User: The target is the BTB domain of human zinc finger and BTB domain-containing protein 24.

Target sequence: GQLVVHSDAHSDTVLASFEDQRKKGFLCDITLIVENVHFRAHKALLAASSEYFSMMFAEEGEIGQSIYMLEGMVADTFGILLEFIYTGYLHASEKSTEQILATAQFLKVYDLVKAYTDFQNNHS

Starting minibinder: GKERKRELIAELEILQQLIADILEEIGALPKGDAAYERQRANLMQELRNAVQEYQRVKKEAEAQ

Here is the predicted structure of the unmutated complex.
Amino acid sequence: GQLVVHSDAHSDTVLASFEDQRKKGFLCDITLIVENVHFRAHKALLAASSEYFSMMFAEEGEIGQSIYMLEGMVADTFGILLEFIYTGYLHASEKSTEQILATAQFLKVYDLVKAYTDFQNNHS
Amino acid sequence: GKERKRELIAELEILQQLIADILEEIGALPKGDAAYERQRANLMQELRNAVQEYQRVKKEAEAQ
Repeated sequence: GQLVVHSDAHSDTVLASFEDQRKKGFLCDITLIVENVHFRAHKALLAASSEYFSMMFAEEGEIGQSIYMLEGMVADTFGILLEFIYTGYLHASEKSTEQILATAQFLKVYDLVKAYTDFQNNHS
Repeated sequence: GKERKRELIAELEILQQLIADILEEIGALPKGDAAYERQRANLMQELRNAVQEYQRVKKEAEAQ
């Protein structure tokens, strides 16, 4: 017969390692420029969490692109969203959540949109 | 041809370094200085120009 073995901790462990890499700039293959701030990140993780980035990187030509300027976004908001992508936690004031949600919808970070909607339903 | 593509790729490397230098310069600006906002705005314009040039050269290199 076949065996299926699962680790509840594995995904969290791997994501924590990616967050550590991001903080150190280790193995980051993209720089994102938002307003007057830059962020280093991993293309694979961005694409896995955001359909916007997935489509953007899929449309690259034979010469990859490691530097992107993102228009129409607020740097603080993007930083909060990037933290969510790498940790699963959204740390924001109640006044900024509407802007964060709009940015998550634009970037098609569906897990954030769902998580916030679920949070609102449980705290109504 | 191949020689032109190699020249364009070398230009991309130069532009990548220029962009990195501009970003470092922005981060080093003294935030308490009276000229901070003007200096930052100027560097941001240089950054936008450099990224636009990078994209243009990249497209030309891909076209061979």

Model: All structures and binding outcomes here come from computed predictions, not measurements.

User: The first mutant combines Y54F, Q55R and K58V. Binder Tyr54 rests on target Gln65, Gln55 grazes it, and Lys58 lies along target Ile63, Gly64 and Gln65. Claim: this is a better predicted binder than the starting design. Agree or disagree?

Model: Agree, it is predicted to bind far better and becomes the baseline. Phe54 reaches target Ile67 as well as Gln65, Arg55 settles against Gln65, and Val58 keeps only Ile63. More hydrophobic side chains may suit those isoleucines, but no single mutation can take the credit.

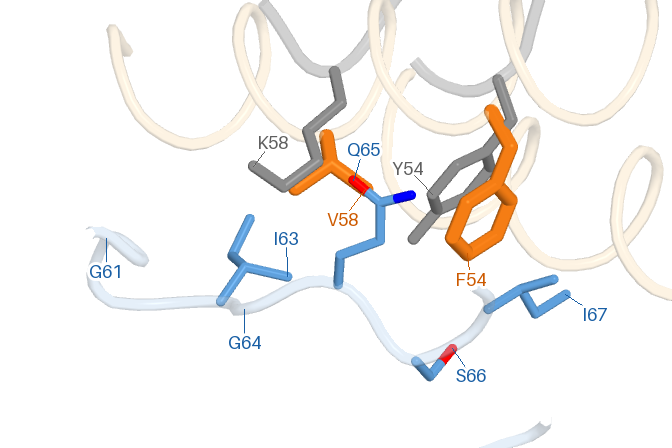
K58V and Y54F near target Ile63, Gln65 and Ile67, with old side chains gray, new ones orange and target residues blue. Here and below, any dashes link polar atoms that lie close in one sampled model; some don't hold up in repeat predictions, and the text doesn't count them.

User: Next come V51M, F54K and E62L. Val51 brushes target Ile33, Ile67 and Met69, Phe54 meets Gln65 and Ile67, and binder Glu62 hydrogen-bonds to the target backbone at Gly61, Ile63 and Gly64. Is the mutant predicted to hold on as well as before?

Model: No, far less well, and it has no reliable placement. Putting a charge beside Ile67 and removing the backbone hydrogen bonds could both contribute.

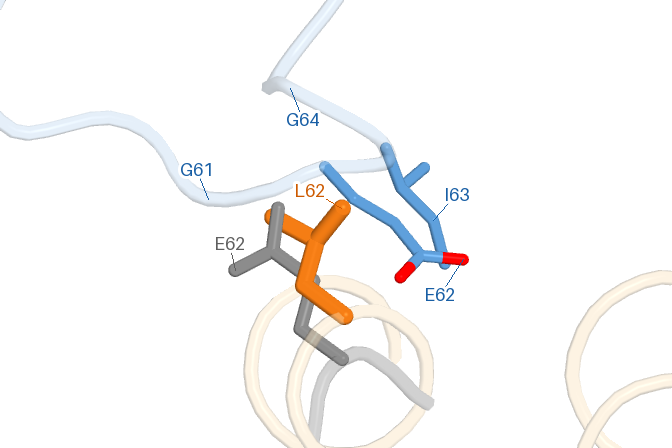
E62L, overlaid on the baseline pose, beside target Gly61 through Gly64.

User: Binder Ile19 and Phe54 both touch target Ile67, and Phe54 also meets Gln65. Is I19V with F54L bad news for predicted binding?

Model: No, it's good news, and this becomes the baseline. Val19 and Leu54 keep the same partners, so smaller hydrophobic side chains seem sufficient. The contacts don't explain the gain.

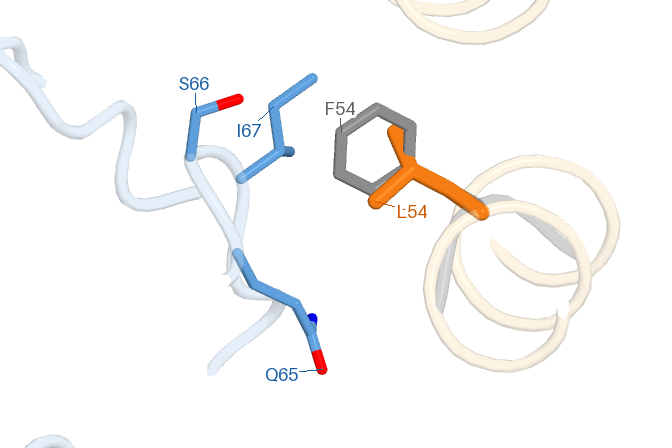
F54L beside target Gln65, Ser66 and Ile67.

User: Val19 touches target Ile67, Arg40 hydrogen-bonds to target Asn36, and binder Glu62 holds the loop backbone. Do V19A, R40F and E62M together tend to improve or spoil predicted binding?

Model: They tend to spoil it badly. Ala19 hardly reaches Ile67, Phe40 meets Asn36 without a hydrogen bond, and Met62 lies against target Glu59, Glu60 and Ile63 without bonding to the backbone. Binder Lys5 also loses its salt bridge to target Glu62. The lost polar contacts are a plausible cause.

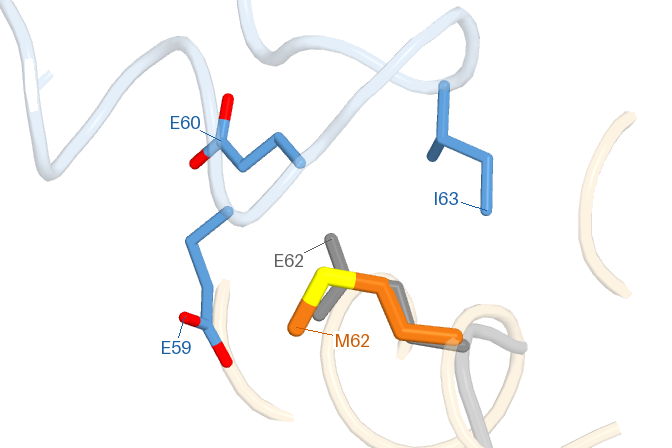
E62M near target Glu59, Glu60 and Ile63, with the old binder overlaid on the new pose.

User: Lys5 pairs with target Glu62, and Arg55 leans on target Gln65. Claim: K5R with R55N is predicted to bind better than the baseline. Agree or disagree?

Model: Disagree; it's about equal, so the baseline stays. Arg5 keeps the salt bridge, as its positive charge would suggest. Asn55 adds a hydrogen bond to Gln65, with no evident net benefit.

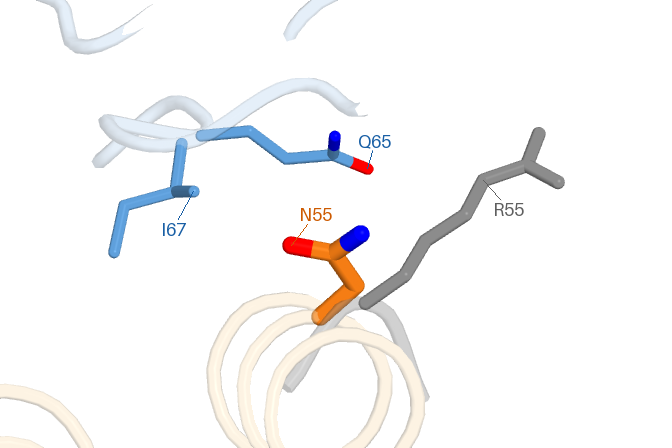
R55N beside target Gln65 and Ile67.

User: Binder Lys59 grazes target Glu59, and binder Glu62 bonds to the loop backbone. With K59D and E62D, is the binder expected to hold on as well?

Model: No, much less well, and its position is uncertain. Asp59 might be repelled by the acidic loop, or Asp62 might be too short; this pair cannot separate the two.

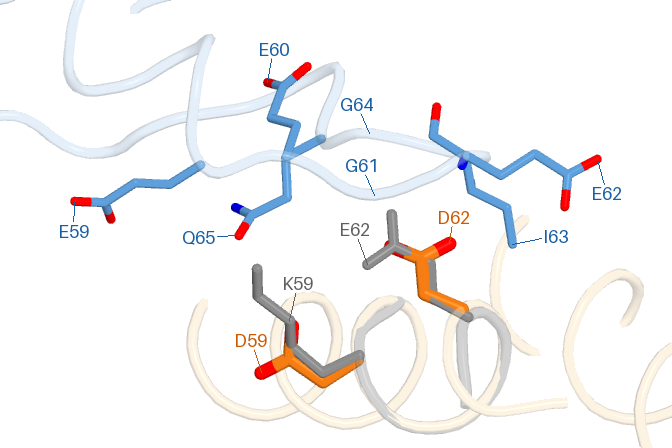
E62D and K59D, overlaid on the baseline pose, along target Glu59 through Gln65.

User: Is E62D alone, shortening that backbone-bonding glutamate, bad news for predicted binding?

Model: No, neither good nor bad, and the baseline keeps glutamate. Asp62 bonds to the backbone of target Glu62 and Ile63, though binder Val58 loses touch with Ile63. A shorter carboxylate apparently serves, which implicates K59D, alone or in combination, in the previous loss.

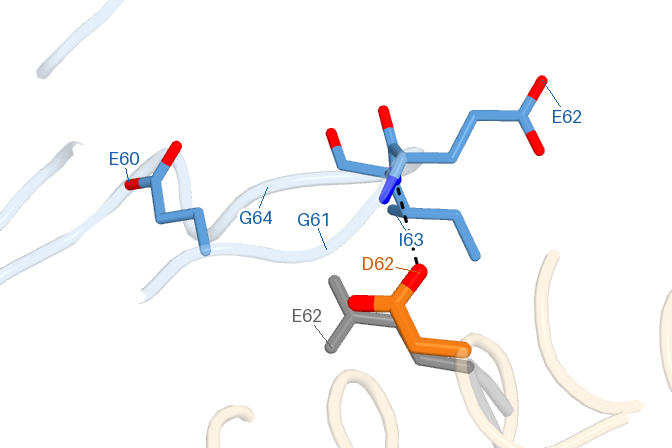
E62D beside target Glu60 through Gly64.

User: Arg48 lies against target Met69. Does R48Y tend to improve or spoil modelled binding?

Model: It spoils it severely, leaving no dependable bound arrangement. A rigid ring may fit poorly where arginine's flexible chain meets Met69. Charge could matter too, since Arg48 pairs with target Glu71 in the starting design.

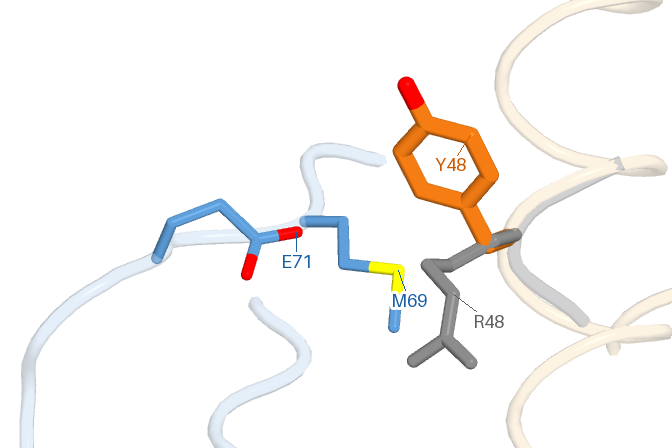
R48Y, overlaid on the baseline pose, near target Met69 and Glu71.

User: Gln16 hydrogen-bonds to target Ser66, and binder Glu62 to the loop backbone. Claim: Q16H with E62I makes a better predicted binder. Agree or disagree?

Model: Disagree; it is predicted to bind far worse and cannot be placed with confidence. Isoleucine's side chain cannot accept hydrogen bonds, and histidine may miss Ser66, but their shares are unclear.

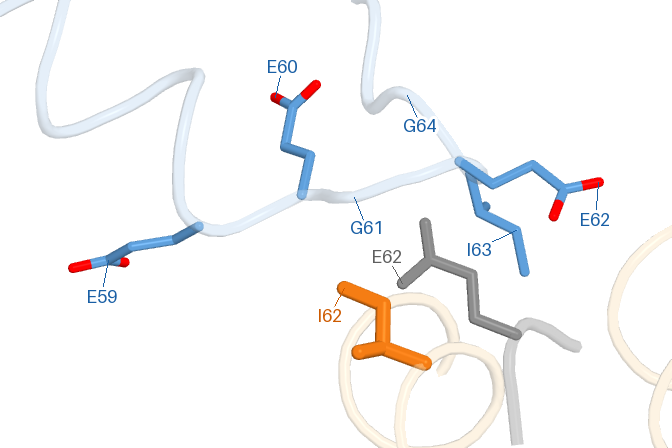
E62I beside target Glu59 through Gly64.

User: Q16Y and V58Q replace the binder's partners for target Ser66 and Ile63, respectively. Does the modelled mutant hold on as well as before?

Model: No, far less well, and no trustworthy complex emerges. Tyrosine may be too bulky beside Ser66, and polar glutamine may suit Ile63 poorly.

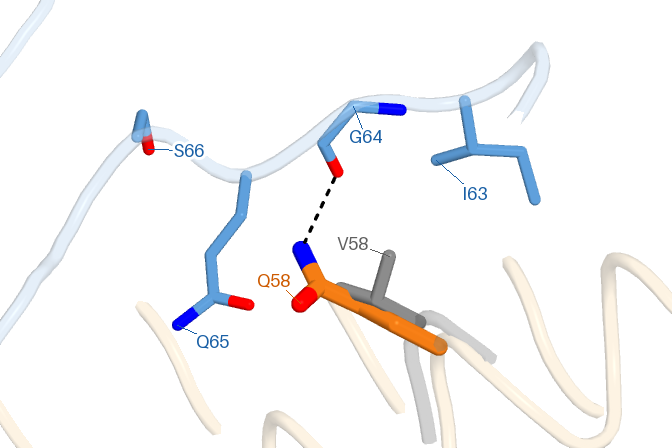
V58Q beside target Ile63 through Ser66.

User: Is E62L by itself, replacing the glutamate bonded to target Gly61, Ile63 and Gly64, bad news for predicted binding?

Model: Yes, very bad news, with no reliable placement. Since aspartate is tolerated and similarly sized leucine is not, the loop's backbone amides probably need a hydrogen-bond acceptor here.

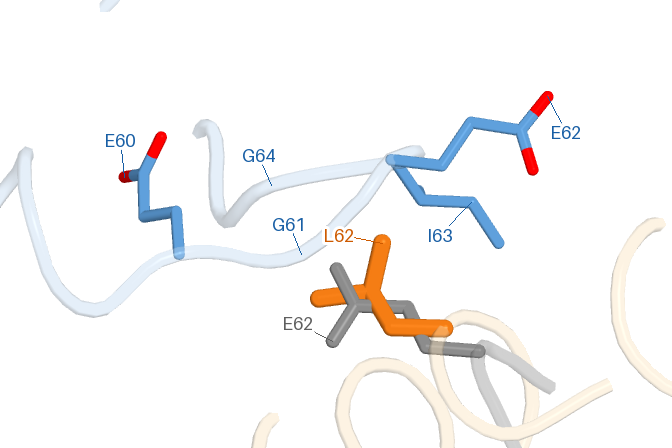
E62L, overlaid on the baseline pose, near target Glu60 through Gly64.

User: Binder Lys59 only skims target Glu59. Does K59R tend to improve or spoil binding?

Model: It is predicted to improve it, and the mutation joins the baseline. Arg59 has no consistent target partner, so contacts don't explain this. Positive charge near the acidic loop would fit the K59D result, but lysine carries that charge too.

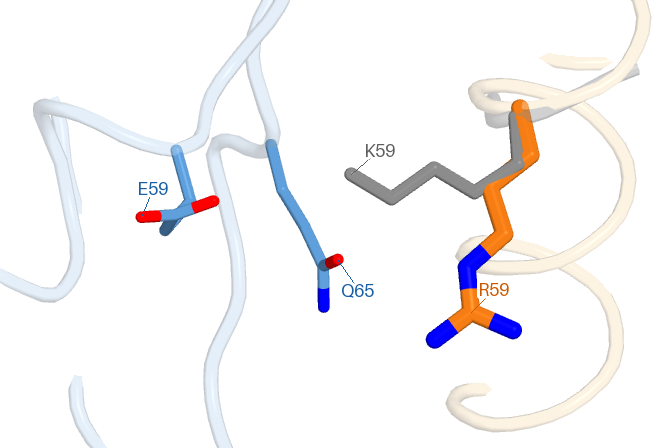
K59R with target Glu59 and Gln65.

User: Gln16 bonds to target Ser66, while binder Ala28 has no regular target contact. Claim: Q16E with A28N beats the baseline in predicted binding. Agree or disagree?

Model: Disagree; it comes out far worse, without a convincing bound position. A new negative charge near an acidic loop may be unwelcome, and asparagine favors helices less than alanine does. Either could be responsible.

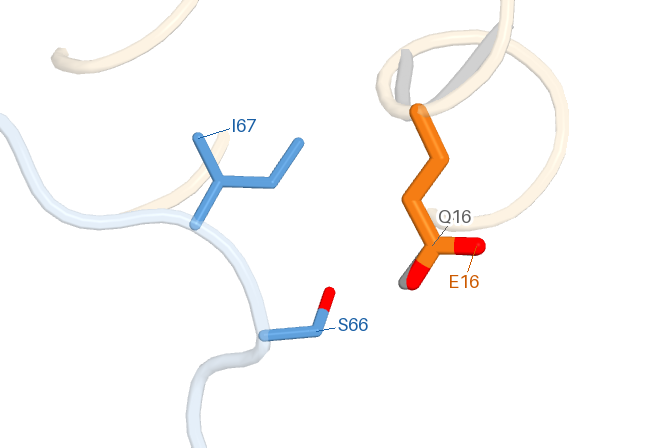
Q16E, overlaid on the baseline pose, beside target Ser66 and Ile67.

User: Val58 sits against target Ile63. Is the V58Y mutant expected to hold on as well?

Model: No, far less well. Tyr58 touches target Ile63, Gly64 and Gln65 and bonds to the Gly61 backbone, but binder Arg55 loses Gln65. The ring may crowd the loop, outweighing its added contacts.

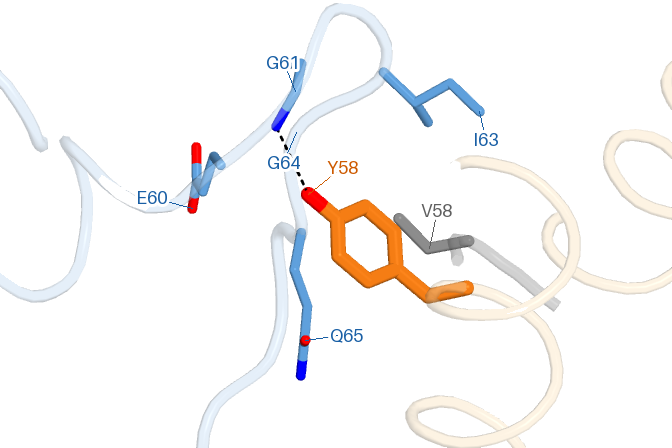
V58Y among target Gly61, Ile63, Gly64 and Gln65.

User: Ile26 just reaches target Asn36, and Leu54 covers target Gln65 and Ile67. Is I26H with L54S bad news for predicted binding?

Model: Yes, the loss is large and the placement doubtful. Small, polar serine probably cannot cover Ile67 as leucine or phenylalanine does, though His26 may contribute.

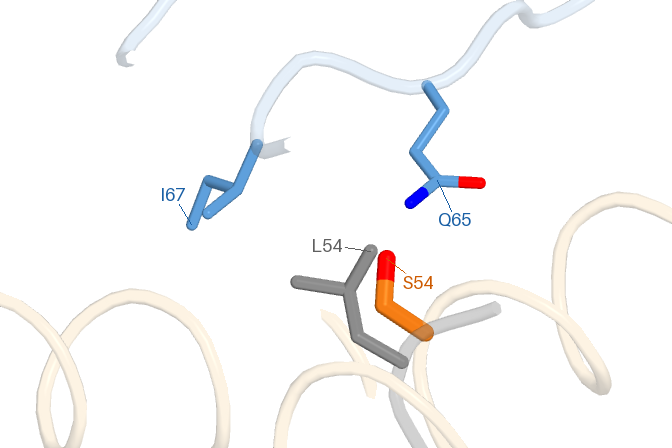
L54S, overlaid on the baseline pose, beside target Gln65 and Ile67.

User: Gln16 bonds to target Ser66, and Arg48 rests on target Met69. Do Q16M and R48V tend to improve or spoil computed binding?

Model: They spoil it greatly. The binder sits differently, and neither new residue keeps a consistent target contact. Methionine presumably cannot replace the hydrogen bond, and valine may be too short for Met69.

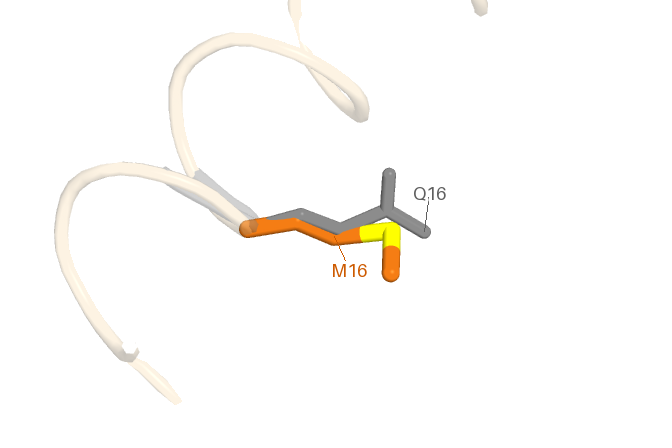
Q16M, with the old binder overlaid on the new pose and no target residue close enough to draw.

User: Which design comes out best overall?

Model: The one carrying I19V, Y54L, Q55R, K58V and K59R. It is predicted to bind far better than the start, with a confidently modelled interface.

Final sequence: GKERKRELIAELEILQQLVADILEEIGALPKGDAAYERQRANLMQELRNAVQELRRVVREAEAQ

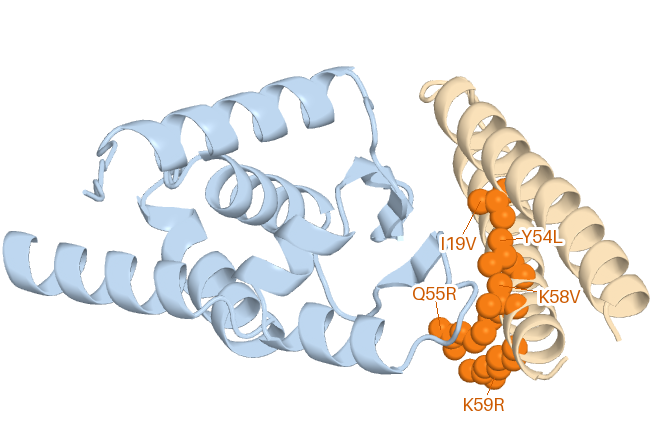
The final complex, with the target pale blue, the binder pale orange and side chains changed from the start as orange spheres.

User: What does this target want from a binder?

Model: The predictions favor hydrophobic cover for the target's strands: binder Val19 and Leu54 on Ile67, Leu23 on Ile33 and His38, Leu47 on Ile33 and Met69, and Val51 and the long chain of Arg48 on Met69. Alongside, binder Arg40 and Met44 rest on target Asn36.

At the acidic loop, they favor a carboxylate at binder position 62 for the backbone, a positive residue at 5 for target Glu62, and arginine at 59. Compact Val58 meets target Ile63, arginine or asparagine at 55 meets Gln65, and Gln16 bonds to Ser66.

They argue most directly against leucine at 62 and tyrosine at 48 or 58. Other hydrophobic residues at 62, lysine or serine at 54, aspartate at 59 and replacements for Gln16 also look best avoided, though that evidence comes only from combined mutations.